User: The target is a tubulin-folding cofactor D-like protein from Solanaceae: MEAQTAVFCSSDLEALSTKLKRSKDFLKLYAGITKLGDISSMSEPISIQAFSHLLTLLTHRYPKIRKVSAEQVYIVLLQNDTLVPRDKLEKALEIISETCWEGDVKEAKGKRLELCAMCNLDVDTYQMVRSGAELTCRL

The starting binder is an antibody Fv: VH: DVHLQESGPGLVKPSQSLSLTCYVTGYSIKMFPRKTWIRQFPGNKLEWMGYISITGSANYNPSLKNRISITRDTSKNQFFLKLNSVTAEDTASYYCAAWGFLFGSLKDYWGQGTTLTVSS VL: QIVLTQSPAIMSASPGEKVTLTCSASSTIRTNYFYWYQQKPGSSPKLWIYSTSNLASGVPARFSGSGSGTSYSLTISSLEAEDGASYFCHQRNSGPYTFGGGTKLEIK

Co-folded model of the target and the binder:
Amino acid sequence: MEAQTAVFCSSDLEALSTKLKRSKDFLKLYAGITKLGDISSMSEPISIQAFSHLLTLLTHRYPKIRKVSAEQVYIVLLQNDTLVPRDKLEKALEIISETCWEGDVKEAKGKRLELCAMCNLDVDTYQMVRSGAELTCRL
Amino acid sequence: DVHLQESGPGLVKPSQSLSLTCYVTGYSIKMFPRKTWIRQFPGNKLEWMGYISITGSANYNPSLKNRISITRDTSKNQFFLKLNSVTAEDTASYYCAAWGFLFGSLKDYWGQGTTLTVSS
Amino acid sequence: QIVLTQSPAIMSASPGEKVTLTCSASSTIRTNYFYWYQQKPGSSPKLWIYSTSNLASGVPARFSGSGSGTSYSLTISSLEAEDGASYFCHQRNSGPYTFGGGTKLEIK
């Protein structure tokens, strides 16, 4: 079917995520968000890793990027029913819908943490990443 | 591009059941986690009746829960209201609505409404 | 159930005036779950403000919303003729979700 699997290893996803955090090029940012969304709709385990990185973009420094990332998170949750338990899906979609992602970044950070807590990420521990740093959902 | 349209009878006799259909075009109702019915009484008071969620679970106003049923058919892109044992107090305009997140913001699409008169 | 009270039911104002509509709640509402709707005669209600202070798509910048707890308001900084409508507050903090009785804003 597809000639090439779009499979990324963890280090490739980390490199992409790092580029997207600091990039000022909106075309690259939009393309990267779409790519993370596409990978997030694939099979575990790569889908969960990509989704975790997509969630970090909900707190990107640019308001427009937070907005576009939220759109992609919403679509991915509707397309991949394994990322959030069925009994939490409605609440996750509510959080995304009711948050003004272009607004206060502190609110966006809190809402991202709520979403991370709902994901089917397990056994691995959340880690607080210091300074310029943000709480990260980790696989 | 999202359009909602209610359809049903205009007149119902007391003690009968009201059945309404919401026809949705432009997007799949799966994009809307809350597919909602609201009515507006003479005098303009609005009442939230309930919604059906993305999982197919319904949530009702407790004042109606013994008489109301909200269902959906995703293959037809439609959702439905049934209200049993109607009385003159159920005379109102009935709206369907879809609440969700599209184009990066909260979207709240409403039909144009359909009037139900309950009269003997 | 949270009761939303809007008073007065009818308000008149002239173009260019600043107008403030108020809504009080019988118990605390979290600001993310408070809304304003605008309705013109013959039309369905339209979402106007969500999460207390965020303008819905296409709403003019002269509108603003504020509030917390049990006290909320919608302000029009400089009234225009097209703003004549009924305005309803709405909460989704607790089921059953409820609307206020509305304030009809009439343009003099």
């Amino acid at each position: 079917m597809e000639a090439q699997t779009a499979v990324f290893c963890s280090s490739d996803l980390e490199a992409l995520s790092t580029k997207l955090k600091r990039s000022k090029d909106f075309l690259k940012l939009y393309a990267g968000i779409t790519k993370l969304g596409d990978i997030s709709s694939m099979s575990e385990p790569i889908s969960i890793q990509a989704f975790s990185h997509l969630l970090t973009l909900l707190t990107h420094r640019y308001p427009k990027i937070r907005k576009v990332s939220a759109e992609q998170v919403y679509i991915v949750l509707l397309q991949n029913d394994t990322l959030v338990p069925r009994d939490k899906l409605e609440k996750a979609l509510e959080i995304i819908s009711e948050t003004c992602w272009e607004g206060d970044v502190k609110e966006a950070k809190g809402k991202r943490l709520e979403l991370c807590a709902m994901c089917n990420l397990d056994v691995d521990t959340y880690q607080m990443v210091r300074s310029g740093a943000e709480l990260t959902c980790r696989l | 591009d999202v359009h909602l349209q209610e359809s049903g009878p205009g007149l119902v006799k007391p003690s009968q059941s009201l059945s309404l259909t919401c026809y949705v075009t432009g997007y799949s109702i799966k994009m809307f986690p809350r597919k909602t019915w609201i009515r507006q009484f003479p005098g303009n008071k609005l009442e939230w009746m309930g919604y059906i969620s993305i999982t197919g679970s319904a949530n009702y106003n407790p004042s109606l829960k013994n008489r109301i049923s909200i269902t959906r058919d995703t293959s037809k892109n439609q959702f439905f209201l049934k209200l049993n044992s109607v009385t003159a107090e159920d005379t109102a305009s009935y709206y369907c609505a879809a609440w969700g997140f599209l184009f990066g913001s909260l979207k709240d699409y409403w039909g144009q409404g359909t009037t139900l008169t309950v009269s003997s | 159930q949270i009761v939303l009270t809007q008073s007065p039911a009818i308000m008149s104002a002239s173009p260019g005036e600043k107008v403030t509509l108020t809504c009080s709640a019988s118990s605390t509402i979290r600001t993310n779950y408070f809304y304003w709707y605008q309705q013109k005669p013959g039309s369905s209600p339209k979402l106007w403000i969500y999460s207390t202070s965020n303008l819905a798509s296409g709403v003019p910048a002269r509108f603003s919303g504020s509030g917390s707890g049990t006290s909320y308001s919608l302000t029009i900084s400089s009234l225009e003729a097209e703003d004549g409508a009924s305005y309803f507050c709405h909460q989704r903090n607790s089921g059953p979700y409820t609307f206020g009785g509305g304030t009809k804003l009439e343009i003099k």

Where does it sit?

Model: On a mostly helical surface, where the target's E71, E90, E94 and E98 surround Y74, L78, L93 and I96. Binder residues carry H: or L: for heavy or light chain, numbered sequentially along each; target residues have no prefix. All structures and binding changes here are computed, not measured. Each round is compared with the baseline, the best design so far.

User: True or false: H:F101→Y weakens predicted binding.

Model: True, by a lot. H:F101, in CDR-H3, nestles among A70, E71, Y74, I96, S97 and W101. Tyrosine yields no reliable pose, perhaps because this largely nonpolar pocket cannot accommodate its hydroxyl.

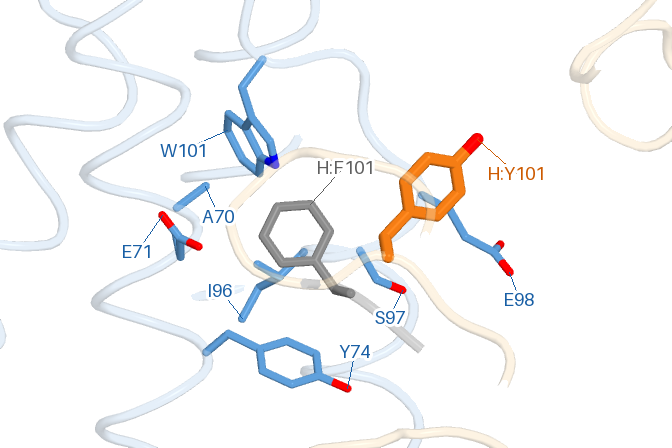
H:F101→Y near Y74, I96 and W101, with the old side chain gray, the new one orange and target residues blue. Each close-up shows one of several predicted models, with close polar atoms joined by dashes; the text goes by what most predictions agree on, which may be fewer bonds.

User: Does L:Y33→R make a better or a worse binder?

Model: A worse one, as modelled. This CDR-L1 tyrosine lies against E94 and hydrogen-bonds to it. Arginine forms salt bridges with E94 and E98, but exposed charge pairs may not repay the loss of the ring and its hydroxyl.

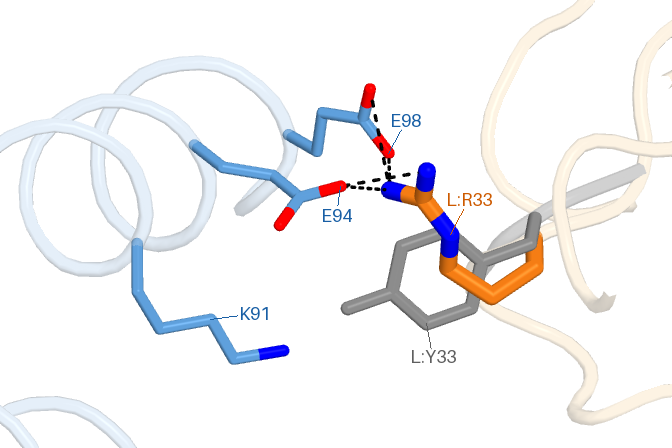
L:Y33→R with K91, E94 and E98.

User: Does H:F101→M improve binding?

Model: Yes, it is predicted to. Methionine keeps the pocket contacts except W101 and adds a backbone hydrogen bond to Y74. Elsewhere, H:W99 and H:L106 gain packing while L:N54 leaves C100. A flexible nonpolar chain may let the loop settle better. This becomes the baseline.

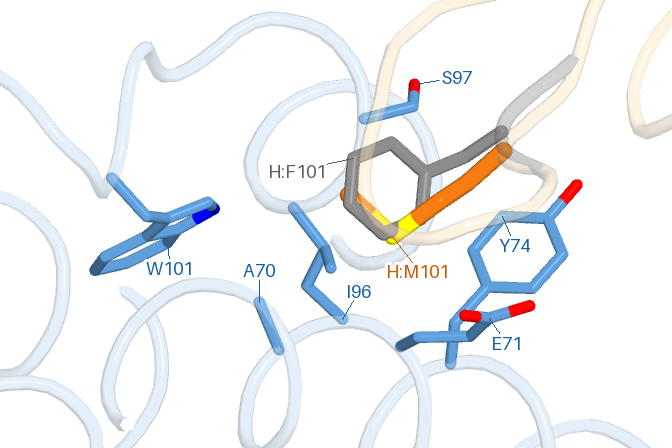
H:F101→M among A70, E71, Y74, I96, S97 and W101.

User: True or false: H:I54→V weakens binding.

Model: False, predicted binding strengthens. In CDR-H2, isoleucine touches L78 and L89, whereas valine touches L89, E90 and L93. The shorter branch may fit more easily against that helix. The mutation is kept.

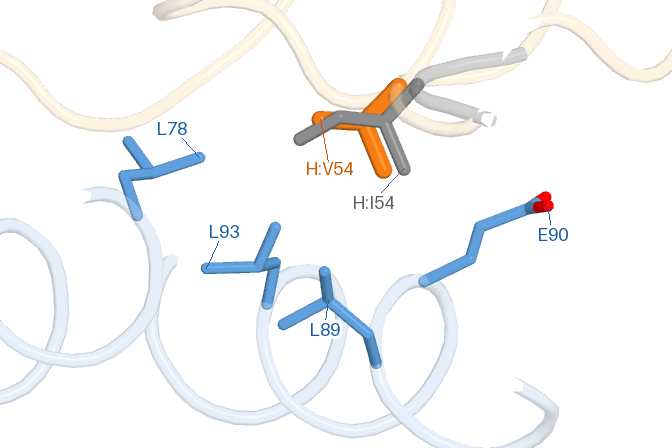
H:I54→V with L78, L89, E90 and L93.

User: Is H:G100→R for better or worse?

Model: Much worse, in the prediction. This CDR-H3 glycine only grazes Y74 and S97, and with arginine the complex has no dependable pose. There is probably no room for so large a side chain, or the loop needs glycine's flexibility.

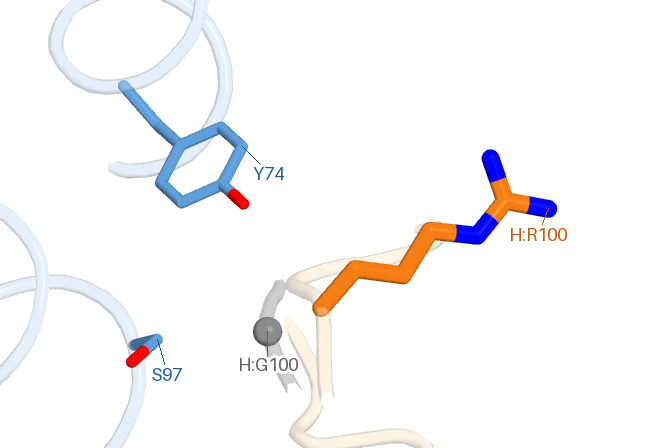
H:G100→R beside Y74 and S97.

User: Does L:S51→A help?

Model: No, it is computed to be roughly neutral. Alanine gives up this CDR-L2 serine's hydrogen bond to the E98 backbone, which suggests that bond contributes little. Serine stays.

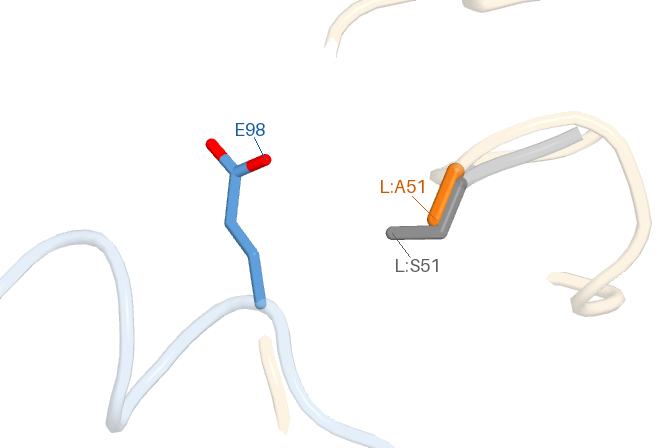
L:S51→A beside E98.

User: True or false: H:Y51→F weakens binding.

Model: True, the model has it weaker. The CDR-H2 ring still rests on E90, but its hydrogen bond goes with the hydroxyl. E90 seems to prefer a polar partner.

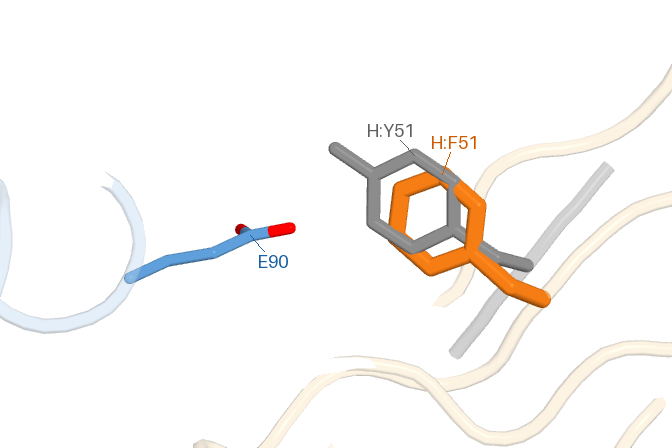
H:Y51→F beside E90.

User: Would L:S51→R bind better or worse?

Model: Far worse, by prediction. The bond to the E98 backbone survives, but the binder shifts. H:R34 and H:Y51 lose their polar links to E90 and H:P33 leaves L93, despite new contacts from H:S53 and H:V54. Since alanine is tolerated here, bulk or charge is the likely trouble.

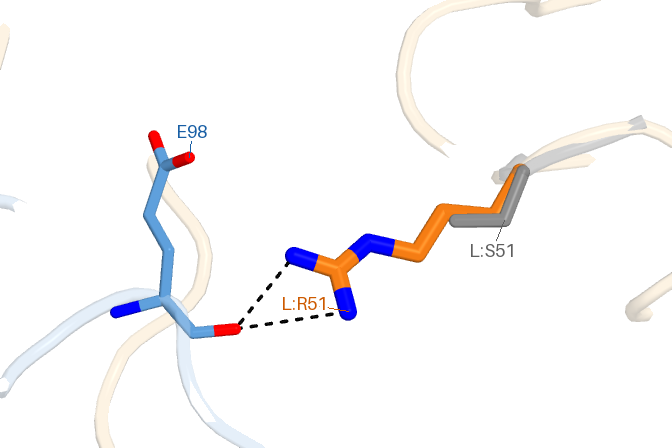
L:S51→R near E98, with the old binder laid onto the new pose.

User: Does H:F103→I improve binding?

Model: No, predicted binding is much worse. H:F103 hydrogen-bonds to E71 through its backbone, and isoleucine leaves no trustworthy pose. Branching close to the backbone may distort CDR-H3.

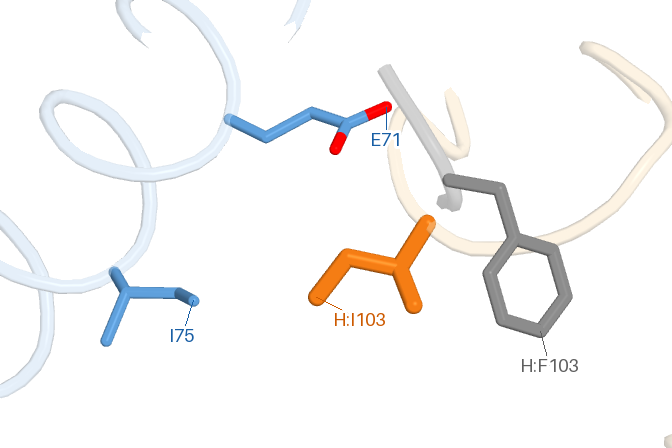
H:F103→I near E71 and I75.

User: True or false: H:P33→L weakens binding.

Model: False, it is modelled as stronger. The CDR-H1 proline rests on Y74 and L93. Leucine spans E90, L93 and E94 and makes a backbone hydrogen bond to Y74, plausibly helped by the amide hydrogen that proline lacks. H:S53 also bonds to E90, though H:V54 and H:Y51 lose some packing. Leucine joins the baseline.

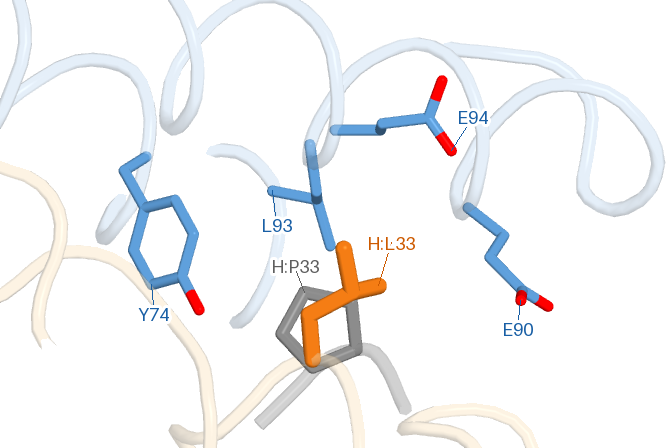
H:P33→L with Y74, E90, L93 and E94.

User: Is H:F103→G better or worse?

Model: Neither; predicted binding stays comparable. The backbone bond to E71 persists, and L:R92 gains a salt bridge with E98. The ring appears dispensable, which fits isoleucine's problem being its shape. The baseline is unchanged.

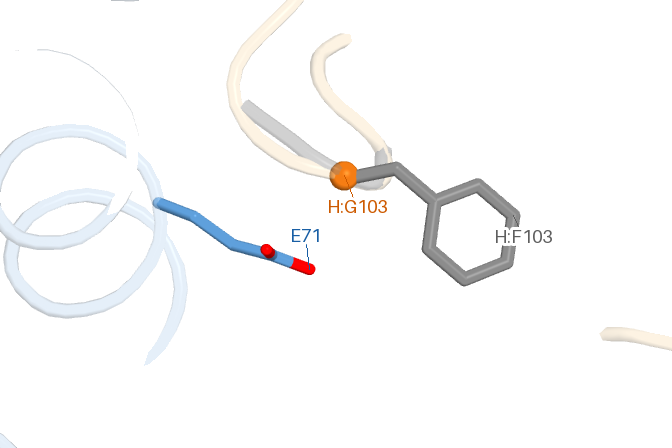
H:F103→G beside E71.

User: Does H:M31→S improve binding?

Model: No, it comes out about even in the model. Serine keeps this CDR-H1 position's backbone bond to Y74 but loses packing on I75 and L78. New contacts from H:V54 and L:R92 may compensate. Methionine stays.

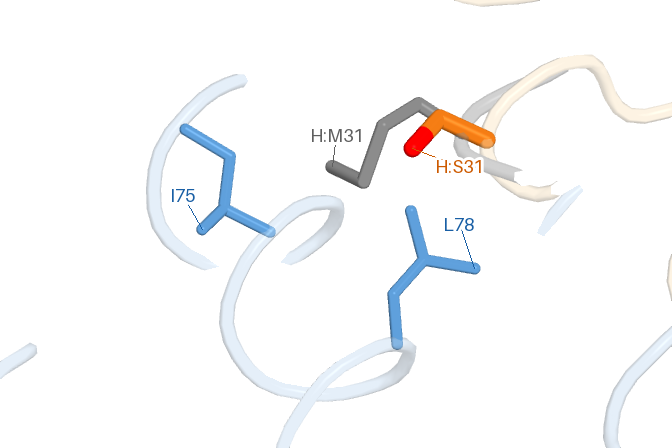
H:M31→S near I75 and L78.

User: True or false: H:S57→N, H:W99→R and H:F103→G together weaken binding.

Model: False, the combination is predicted to bind better and becomes the baseline. In CDR-H2, H:N57 hydrogen-bonds to E90, where serine had no lasting contact. In CDR-H3, H:R99 trades tryptophan's packing on E94 and E98 for a salt bridge with E98, while H:G103 keeps the bond to E71.

E90 also gains H:T55 as a partner and loses its links to H:R34 and H:Y51, and L:R30 moves away from the like-charged K91. The glycine is neutral alone, so the other mutations probably matter, but neither can be credited separately.

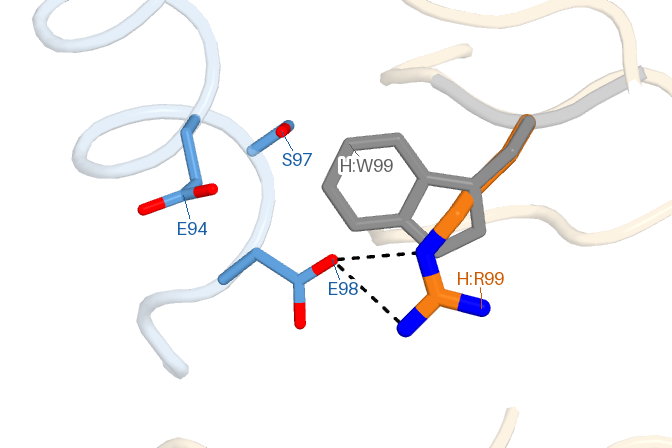
H:W99→R with E94, S97 and E98.

User: Does H:L33→R make it better or worse?

Model: Neither, as computed. Arginine retains leucine's contacts and adds salt bridges with E90 and E98. However, H:R34 switches from E94 to E90 and H:S53 loses E90, so the gains and losses may cancel. Leucine stays.

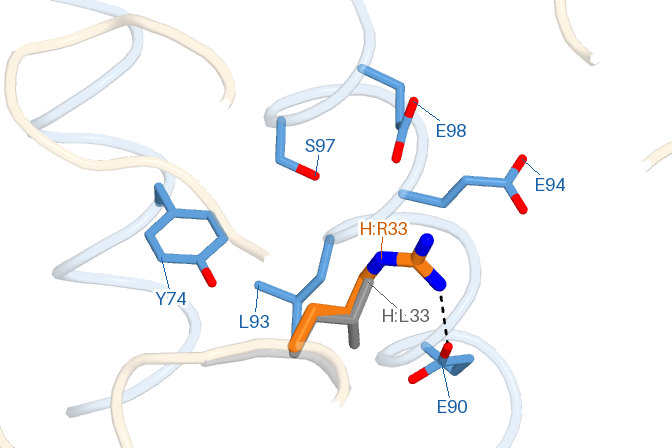
H:L33→R among Y74, E90, L93, E94 and E98.

User: Do H:L106→F, L:Y50→T and L:R92→F together improve binding?

Model: No, they worsen predicted binding. H:F106 touches S97 and E98 just as leucine does. Threonine loses the framework tyrosine's packing on E98 and C100, and L:F92, in CDR-L3, only brushes E94 where arginine had no stable contact. L:Y35 loses packing on E98, and E90 swaps H:T55 and H:N57 for H:R34 and H:Y51. Thinner packing around E98 could be responsible, but no single mutation can be blamed.

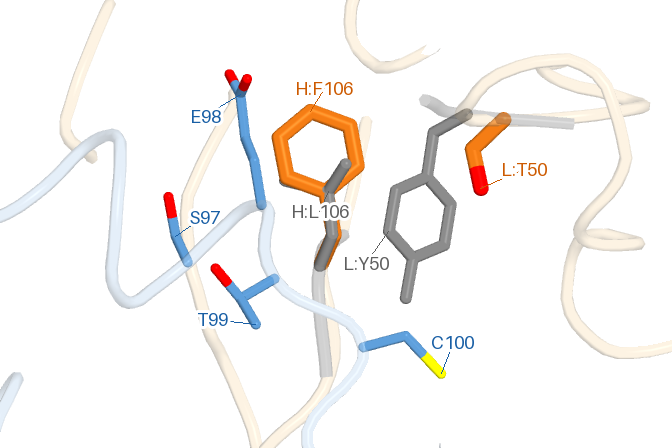
H:L106→F and L:Y50→T near S97, E98, T99 and C100.

User: True or false: H:T55→L weakens binding.

Model: False; predicted binding barely shifts. Leucine exchanges this CDR-H2 threonine's hydrogen bond to E90 for packing on R86, L89 and E90, while L:R30 comes near K91 again. The trade looks even, and threonine stays.

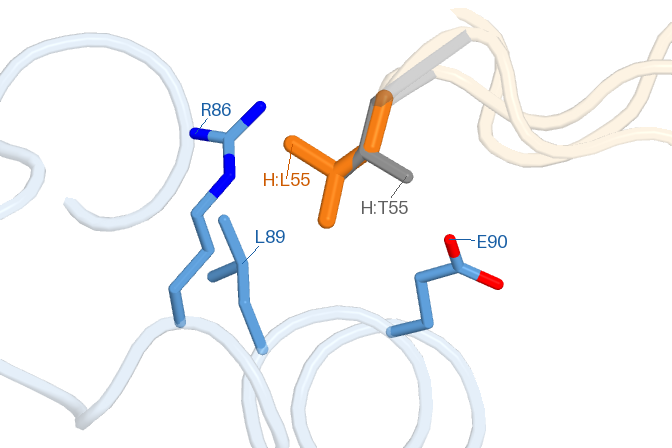
H:T55→L with R86, L89 and E90.

User: Which design is best overall?

Model: The one carrying H:P33→L, H:I54→V, H:S57→N, H:W99→R, H:F101→M and H:F103→G, with the light chain unchanged. It is predicted to bind far better than the start, with a confidently modelled interface.

Its sequence is: VH: DVHLQESGPGLVKPSQSLSLTCYVTGYSIKMFLRKTWIRQFPGNKLEWMGYISVTGNANYNPSLKNRISITRDTSKNQFFLKLNSVTAEDTASYYCAARGMLGGSLKDYWGQGTTLTVSS VL: QIVLTQSPAIMSASPGEKVTLTCSASSTIRTNYFYWYQQKPGSSPKLWIYSTSNLASGVPARFSGSGSGTSYSLTISSLEAEDGASYFCHQRNSGPYTFGGGTKLEIK

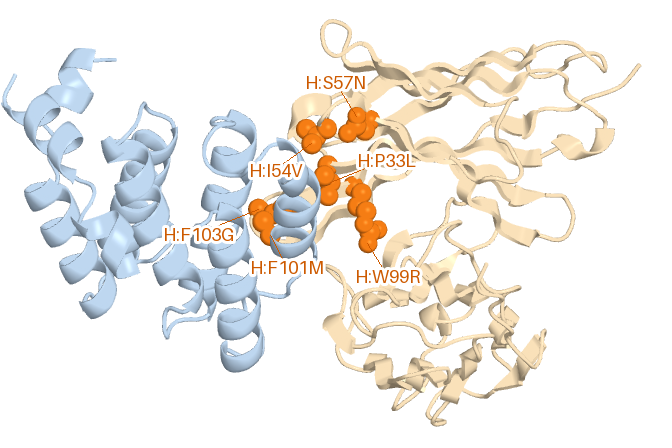
The whole final complex, with the target pale blue, the binder pale orange and side chains that differ from the start as orange spheres.

User: What does this target want from a binder?

Model: The predictions favor a flexible nonpolar side chain at H:101, in the pocket by Y74 and I96, and a longer side chain than proline at H:33, across L93. Valine suits H:54. Backbone hydrogen bonds hold Y74 from H:31 and H:33, and E71 from H:103 and H:104.

The acidic helix is best met with a mixture: hydrogen-bond donors at H:53, H:55 and H:57 for E90, arginines at H:34 and H:99 for E94 and E98, and tyrosines at L:33, L:35 and L:50 alongside.

The predictions disfavor tyrosine at H:101, isoleucine at H:103, phenylalanine at H:51 while its hydroxyl serves E90, and arginine at H:100, L:33 or L:51. Even on this glutamate-rich surface, positive charge appears useful only where it fits without displacing good contacts.